The starting design was a minibinder of 94 residues, modelled with its first and fourth helices lying against the bacterial periplasmic protein p19. All structures and outcomes described here were predicted by a model, and none was measured in an experiment.

Target sequence: MIKKVLSVVAAAAVISTNLFAGEVPIGDPKELNGMEIAAVYLQPIEMEPRGIDLAASLADIHLEADIHALKNNPNGFPEGFWMPYLTIAYELKNTDTGAIKRGTLMPMVADDGPHYGANIAMEKDKKGGFGVGNYELTFYISNPEKQGFGRHVDEETGVGKWFEPFKVDYKFKYTGTPK

Starting binder sequence: GYYQVDREIIAFVHYQLNKLNDEGERPDAKDKAEVDQLIGKLEDLRAHPEKYTESQRGYIERQLGNFSKLQVLANSDADDDQEIDDVLHKIIHD

Structure prediction before any mutation:
Amino acid sequence: MIKKVLSVVAAAAVISTNLFAGEVPIGDPKELNGMEIAAVYLQPIEMEPRGIDLAASLADIHLEADIHALKNNPNGFPEGFWMPYLTIAYELKNTDTGAIKRGTLMPMVADDGPHYGANIAMEKDKKGGFGVGNYELTFYISNPEKQGFGRHVDEETGVGKWFEPFKVDYKFKYTGTPK
Amino acid sequence: GYYQVDREIIAFVHYQLNKLNDEGERPDAKDKAEVDQLIGKLEDLRAHPEKYTESQRGYIERQLGNFSKLQVLANSDADDDQEIDDVLHKIIHD
């Protein structure tokens, strides 16, 4: 492993996987709309401001969407830059039990940089059905314009139009709260 | 303004889905008051249609419809958690 930074998929980016301790990959990253869209989970996280996210003591995981610009991003982002102002909803389905949970991921920052995340109850979900097992995860993503992120459109400095809302899907096996 | 209201809606939905789906709790009195406040803010936006594009006006109307439905569901004594989840999900997709 080679290089600092930015390891991702084989084709081009120098980044091979740069999972931090405790992060568990969810399926394979997707490359779409000028972005690499990766999903991971780790242990529950203490966060501020308090009272917005689920408290770490009530959660079993912290779900993350790690979304960074690809080479030649059409919206002016250099390769590897974090994509800001995305609106991200998720749907999580245990395919063994049929249980479905929906929520959103919010922007936040950790020592490895910004990401979109949420604390989630799995085994602790009182309705049940979110234990160890096989899952499908879907992200629903809307572009930064929805939240008012501006874009230059002049001939000299303008960048390409934003993508339309889209979804990406992942399959994974949940094996319990990471240590 | 329009984008500030949208960001407040996003934060509200995030909080409510966590309560509903991870804590098993329905909207309480404080949450119902916030629904009322967001409806009021959306109504304030609607009152100045010349400030917004056709797309933005459409968004305002859709969200007023969604939040009106949420208000009814939140104030109901019925066991309608799935309907609350569905409308919160629609709010974030709209």

Helix 1 of the binder ran from target K146 and Q147, across the strand bearing target R102, G103 and T104, to target L54 and K101. Midway along it, binder H14 formed hydrogen bonds with target D53 and T104. Helix 4 paired its D85 and D86 with target R102 and continued toward target T87 and Y140. Each mutant was compared with the parent sequence, meaning the best design up to that point.

The replacement N21S, in helix 1, ranked far worse than the starting design. The asparagine had made a hydrogen bond to the backbone of target R102. Serine may be too short to reach the same partner, but the model could not place this mutant with confidence, so its contacts were unknown. N21 was retained.

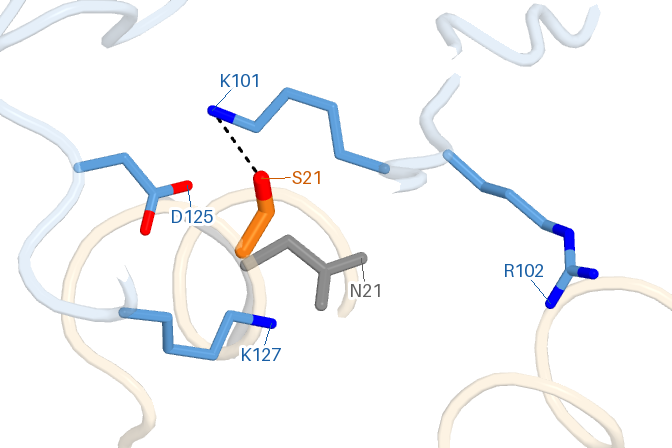
N21S beside target K101 and R102, with the old side chain in gray, the new one in orange and target residues in blue. Only one of the repeated predictions is pictured each time, with dashes for its possible hydrogen bonds; a bond that most other predictions lack is treated as absent in the text.

Y3F and I10V, made together in helix 1, caused predicted affinity to fall sharply and were not kept. Phenylalanine preserved the tyrosine's contacts with target Q147 and G148 and added K146. Valine, one carbon smaller than isoleucine, lost the packing against target M106 and Q147 and only grazed T87 and K146. Looser packing at position 10 was a plausible cause, although neither replacement was tested alone.

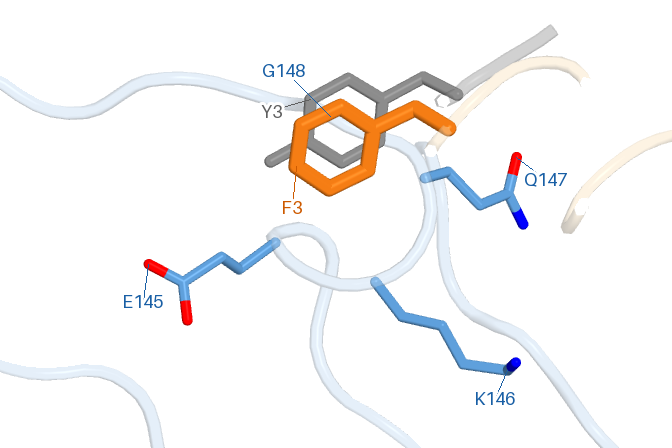
Y3F with target E145, K146, Q147 and G148.

With H89F, in helix 4, the binder was predicted to bind much more tightly. Histidine had rested against target R102 alone, whereas phenylalanine also reached target A89, Y90 and Y140. The larger, nonpolar ring probably covered this largely hydrophobic patch of strand residues better than the polar imidazole had. This mutant became the parent sequence.

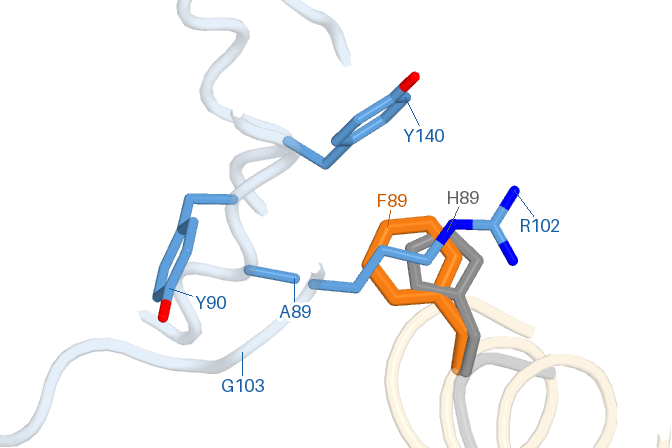
H89F among target A89, Y90, R102 and Y140.

Y15K was predicted to be neutral. Tyrosine and lysine at this helix 1 position both made only glancing contact with the target loop at G51 and I52. Tolerance of so large a change in chemistry suggested a peripheral site that contributed little. The parent sequence kept its tyrosine.

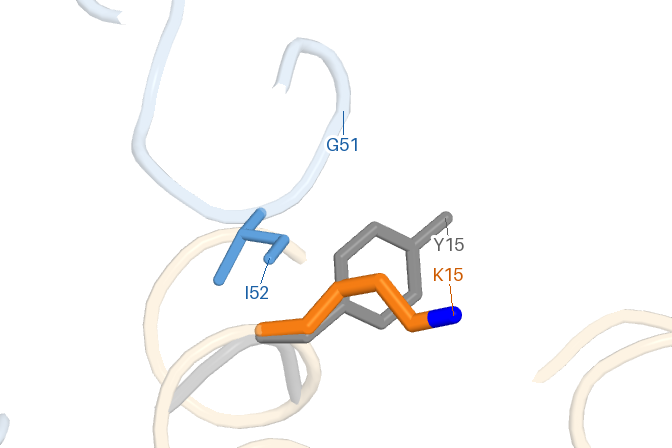
Y15K near target G51 and I52.

The double mutant carrying I10E and F89I ranked worse and was set aside. In helix 1, the glutamate formed hydrogen bonds with target T87 and Q147 and a salt bridge with K146, while binder R7 lost its bond to the target backbone. In helix 4, isoleucine touched only target R102, giving up A89, Y90 and Y140. The new polar bonds may not have repaid the loss of the ring or the cost of stripping water from a carboxylate, but the two effects could not be separated.

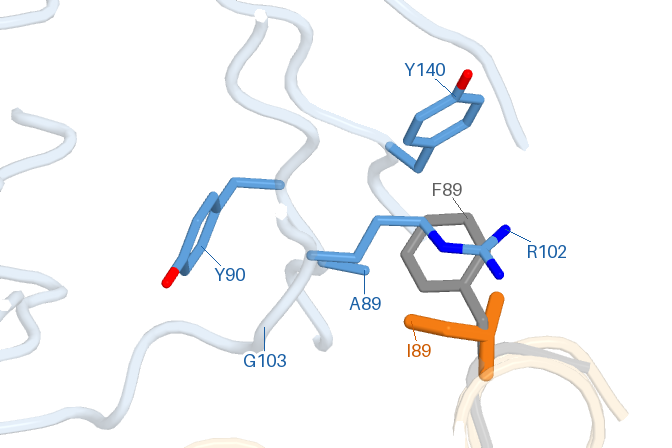
F89I with target A89, Y90, R102 and Y140.

R7L, in helix 1, made the design less likely to bind, by the model, and R7 stayed. Arginine had donated a hydrogen bond to the backbone of target Q147. Leucine lay against the same residue, but its side chain has no donor. Either the missing bond or the presence of a hydrophobic group at a polar site could have been responsible.

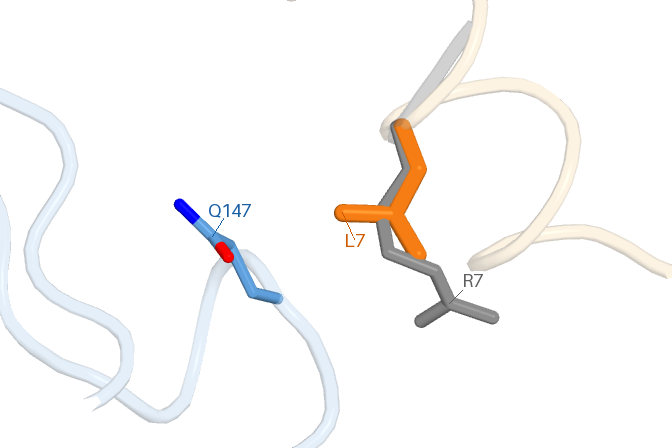
R7L next to target Q147.

Predicted affinity fell with D22E. The aspartate in helix 1 had fitted among target L54, K101, I120 and A121, making a salt bridge to K101 and a hydrogen bond to the backbone of A121. Glutamate lost both bonds and merely brushed target L54, L58 and K127, and the neighbouring binder residue E23 lost its packing too. Since the charge was unchanged, the extra methylene group probably carried the carboxylate out of position. The aspartate was kept.

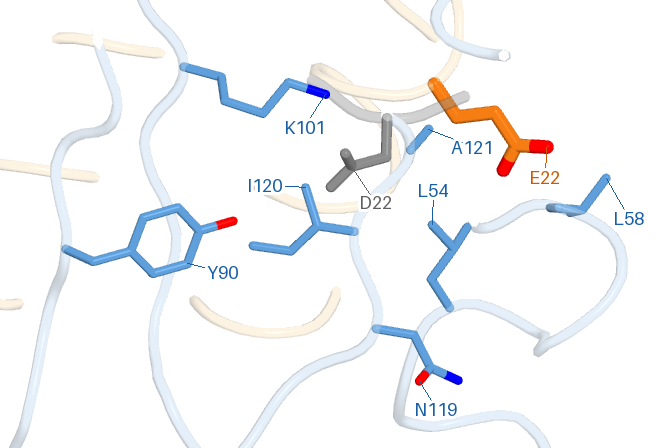
D22E among target L54, L58, K101, I120 and A121.

The Y3D mutant was predicted to bind more weakly and was discarded. Near the start of helix 1, the tyrosine had covered target K146, Q147 and G148. Aspartate scarcely reached the last two, and binder I10 lost contact with target T87. A small, charged group appeared to be a poor substitute for the broad face of a ring.

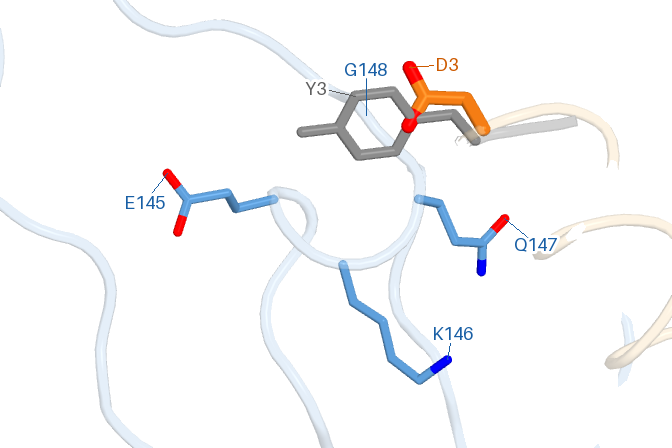
Y3D beside target K146, Q147 and G148.

D6M left the ranking essentially unchanged and was not adopted. Methionine gave up the salt bridge between helix 1 and target K146 and made only slight contact with that lysine, which gained a hydrogen bond to the backbone of binder I92. The salt bridge may have been worth little, as is common for ion pairs exposed to water, or the new bond may have compensated for it.

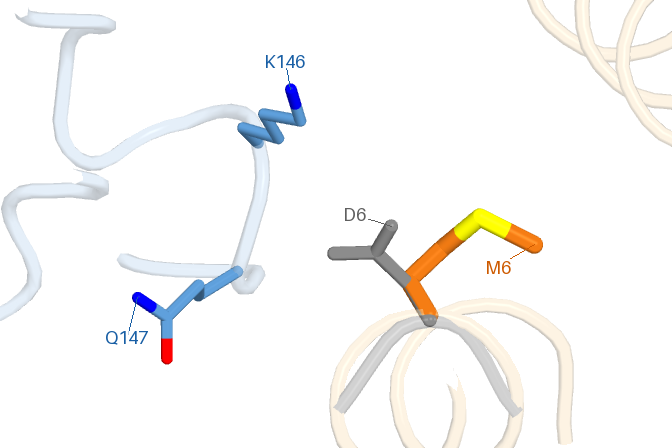
D6M with target K146 and Q147.

I10W was predicted to be strongly deleterious. Isoleucine had sat against target T87 and Q147, whereas tryptophan lay over T104, L105 and M106. Binder R7 lost its hydrogen bond to target Q147, and binder I92 its contact with target T87. The indole was probably too bulky for the original site and disturbed the seating of both helices. I10 remained in place.

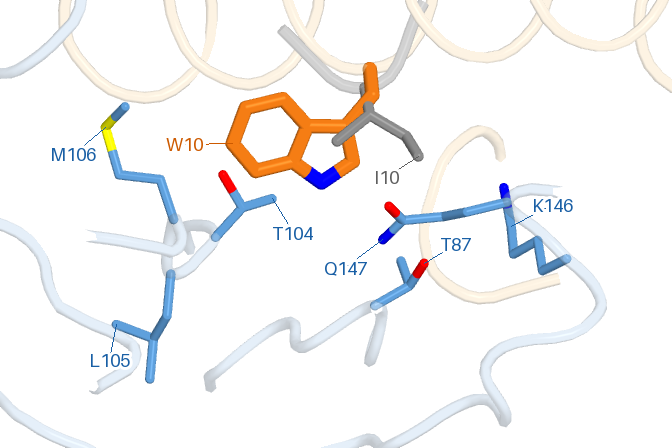
I10W among target T87, T104, L105, M106 and Q147.

Combining D6L in helix 1 with I92L in helix 4 gave a mutant that ranked far worse, and neither was carried forward. L6 exchanged the salt bridge to target K146 for nonpolar contact. L92 kept target T104, traded T87 for A89 and bonded to K146 through its backbone, while binder I10 also parted from target T87. Because D6M had removed the salt bridge without penalty, the lost packing around T87 was the likelier explanation, though the pair did not prove it.

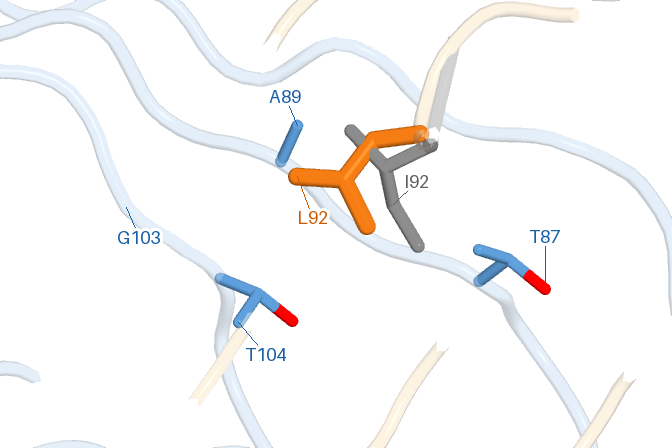
I92L with target T87, A89, G103 and T104.

H93L raised the predicted affinity. Both histidine and leucine at this helix 4 position leaned against target Y140, so the contacts alone did not explain the gain. Leucine may simply have offered the aromatic ring a more hydrophobic partner. The replacement joined F89 in the parent sequence.

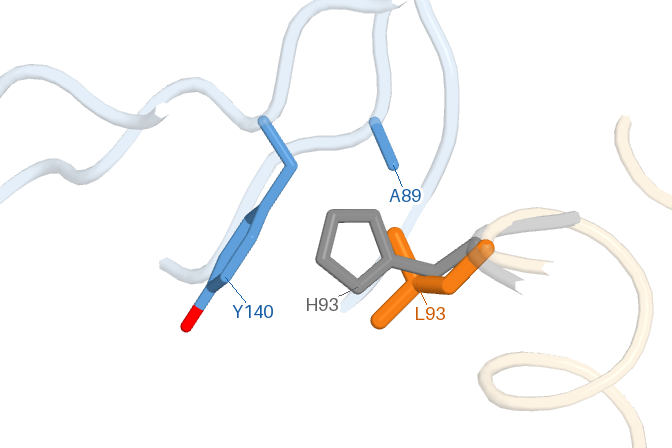
H93L near target A89 and Y140.

D6V and N18T, both in helix 1, were together predicted to be beneficial. Valine lay against target K146 in place of the salt bridge, and the backbone of binder I92 gained a hydrogen bond to that lysine. Threonine gave up the asparagine's hydrogen bond to target D53 and met the side chain of target L54. Each replacement thus traded a polar bond for packing by a small, branched side chain, but their separate contributions were unknown. Both entered the parent sequence.

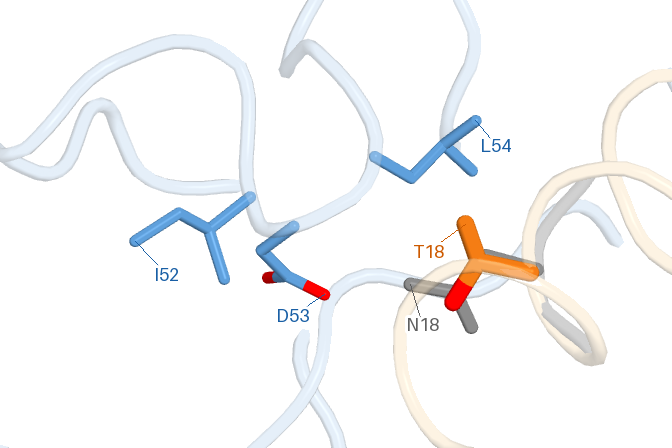
N18T beside target I52, D53 and L54.

The D22N mutant ranked about level with this parent sequence, which kept its aspartate. Asparagine preserved the hydrogen bond to the backbone of target A121 and the contact with L54, and it replaced the salt bridge to target K101 with a hydrogen bond. Taken with D22E, this suggested that length and hydrogen-bonding geometry mattered more here than charge.

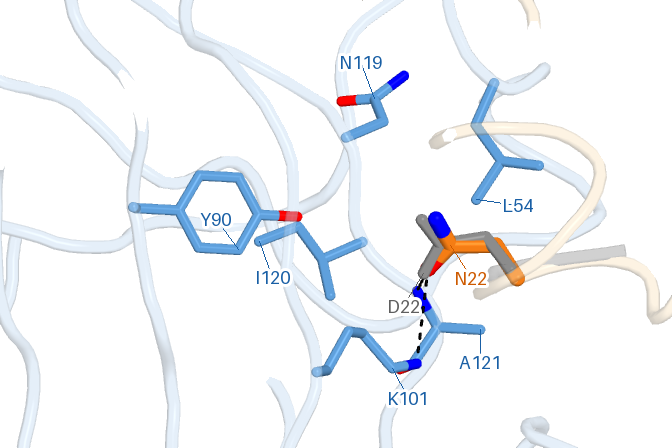
D22N among target L54, K101, I120 and A121.

When D22W was paired with I92Y, predicted affinity fell steeply. Tryptophan lay against target L54 and L58, without the bonds to K101 and A121. Tyrosine preserved the contacts of binder I92 and added a hydrogen bond to the backbone of target I88. The loss of polar anchoring at position 22 echoed D22E, although the tyrosine's bulk could also have carried a cost. Neither replacement was kept.

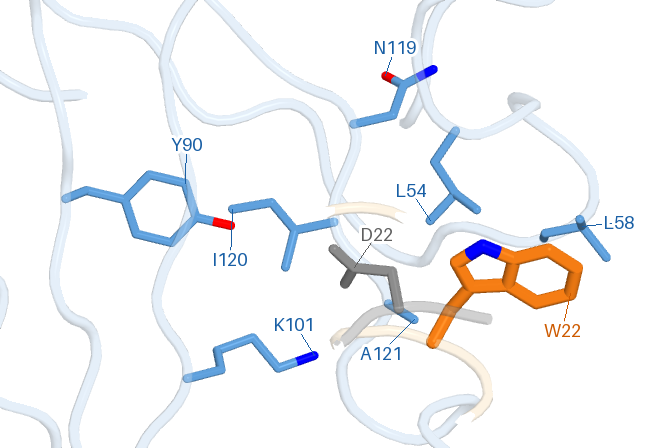
D22W with target L54, L58, K101 and A121.

R7D had no appreciable effect on predicted affinity and was not taken up. Aspartate lost the hydrogen bond to the backbone of target Q147 and hardly touched that residue. The bond therefore seemed dispensable, and its loss alone was unlikely to explain R7L. A preference for polar side chains would fit both results, though the two mutants had different parent sequences.

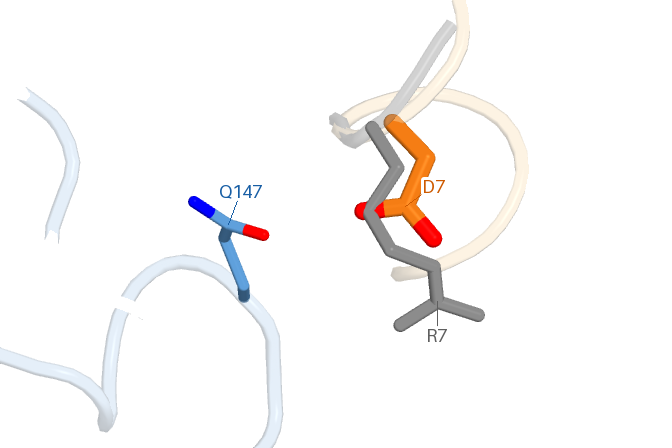
R7D next to target Q147.

With E23I, in helix 1, the design was about as likely to bind as before, by the model. Glutamate had touched target L54 and L58 and bonded through its own backbone to target K126. Isoleucine kept only the L54 contact, suggesting that the others added little. The parent sequence was left as it was.

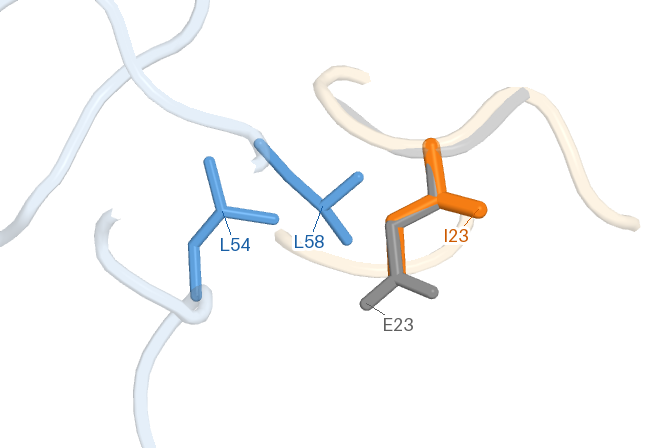
E23I near target L54 and L58.

The best design of the series carried D6V, N18T, H89F and H93L. It ranked far better than the starting design, and its interface was predicted with confidence.

Final binder sequence: GYYQVVREIIAFVHYQLTKLNDEGERPDAKDKAEVDQLIGKLEDLRAHPEKYTESQRGYIERQLGNFSKLQVLANSDADDDQEIDDVLFKIILD

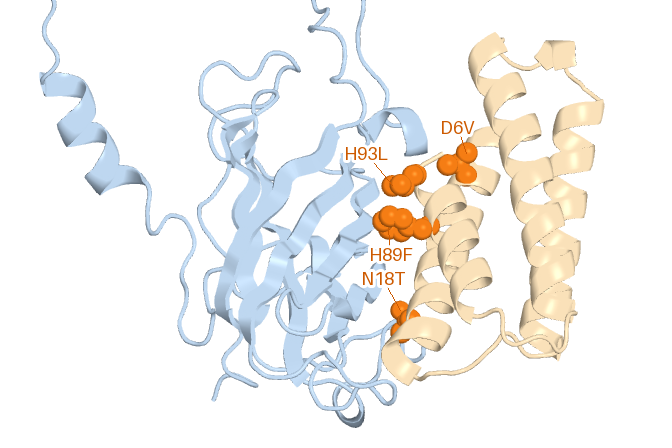
The final complex, with the target in pale blue, the binder in pale orange and the side chains that differ from the start as orange spheres.

Overall, the predictions favored a binder that laid hydrophobic side chains from helix 4 over the target's strands. The clearest preferences were for phenylalanine at position 89, against target A89, Y90, R102 and Y140, and leucine at 93, against target Y140. Isoleucines at binder positions 10 and 92 shared target T87, and every mutant that altered either ranked lower, although only I10W was tested alone. Binder H14, D85 and D86 supplied polar bonds but were never varied.

Along helix 1, the predictions favored a ring such as tyrosine at position 3, valine at 6 together with threonine at 18, asparagine at 21, and aspartate or asparagine at 22, with the last two positions bonding to the target backbone. Positions 15 and 23 each tolerated a change of chemistry, and position 7 accepted either charge. The changes to avoid, by the model, were aspartate at 3, leucine at 7, great bulk at 10, a shorter side chain at 21 and a longer one at 22.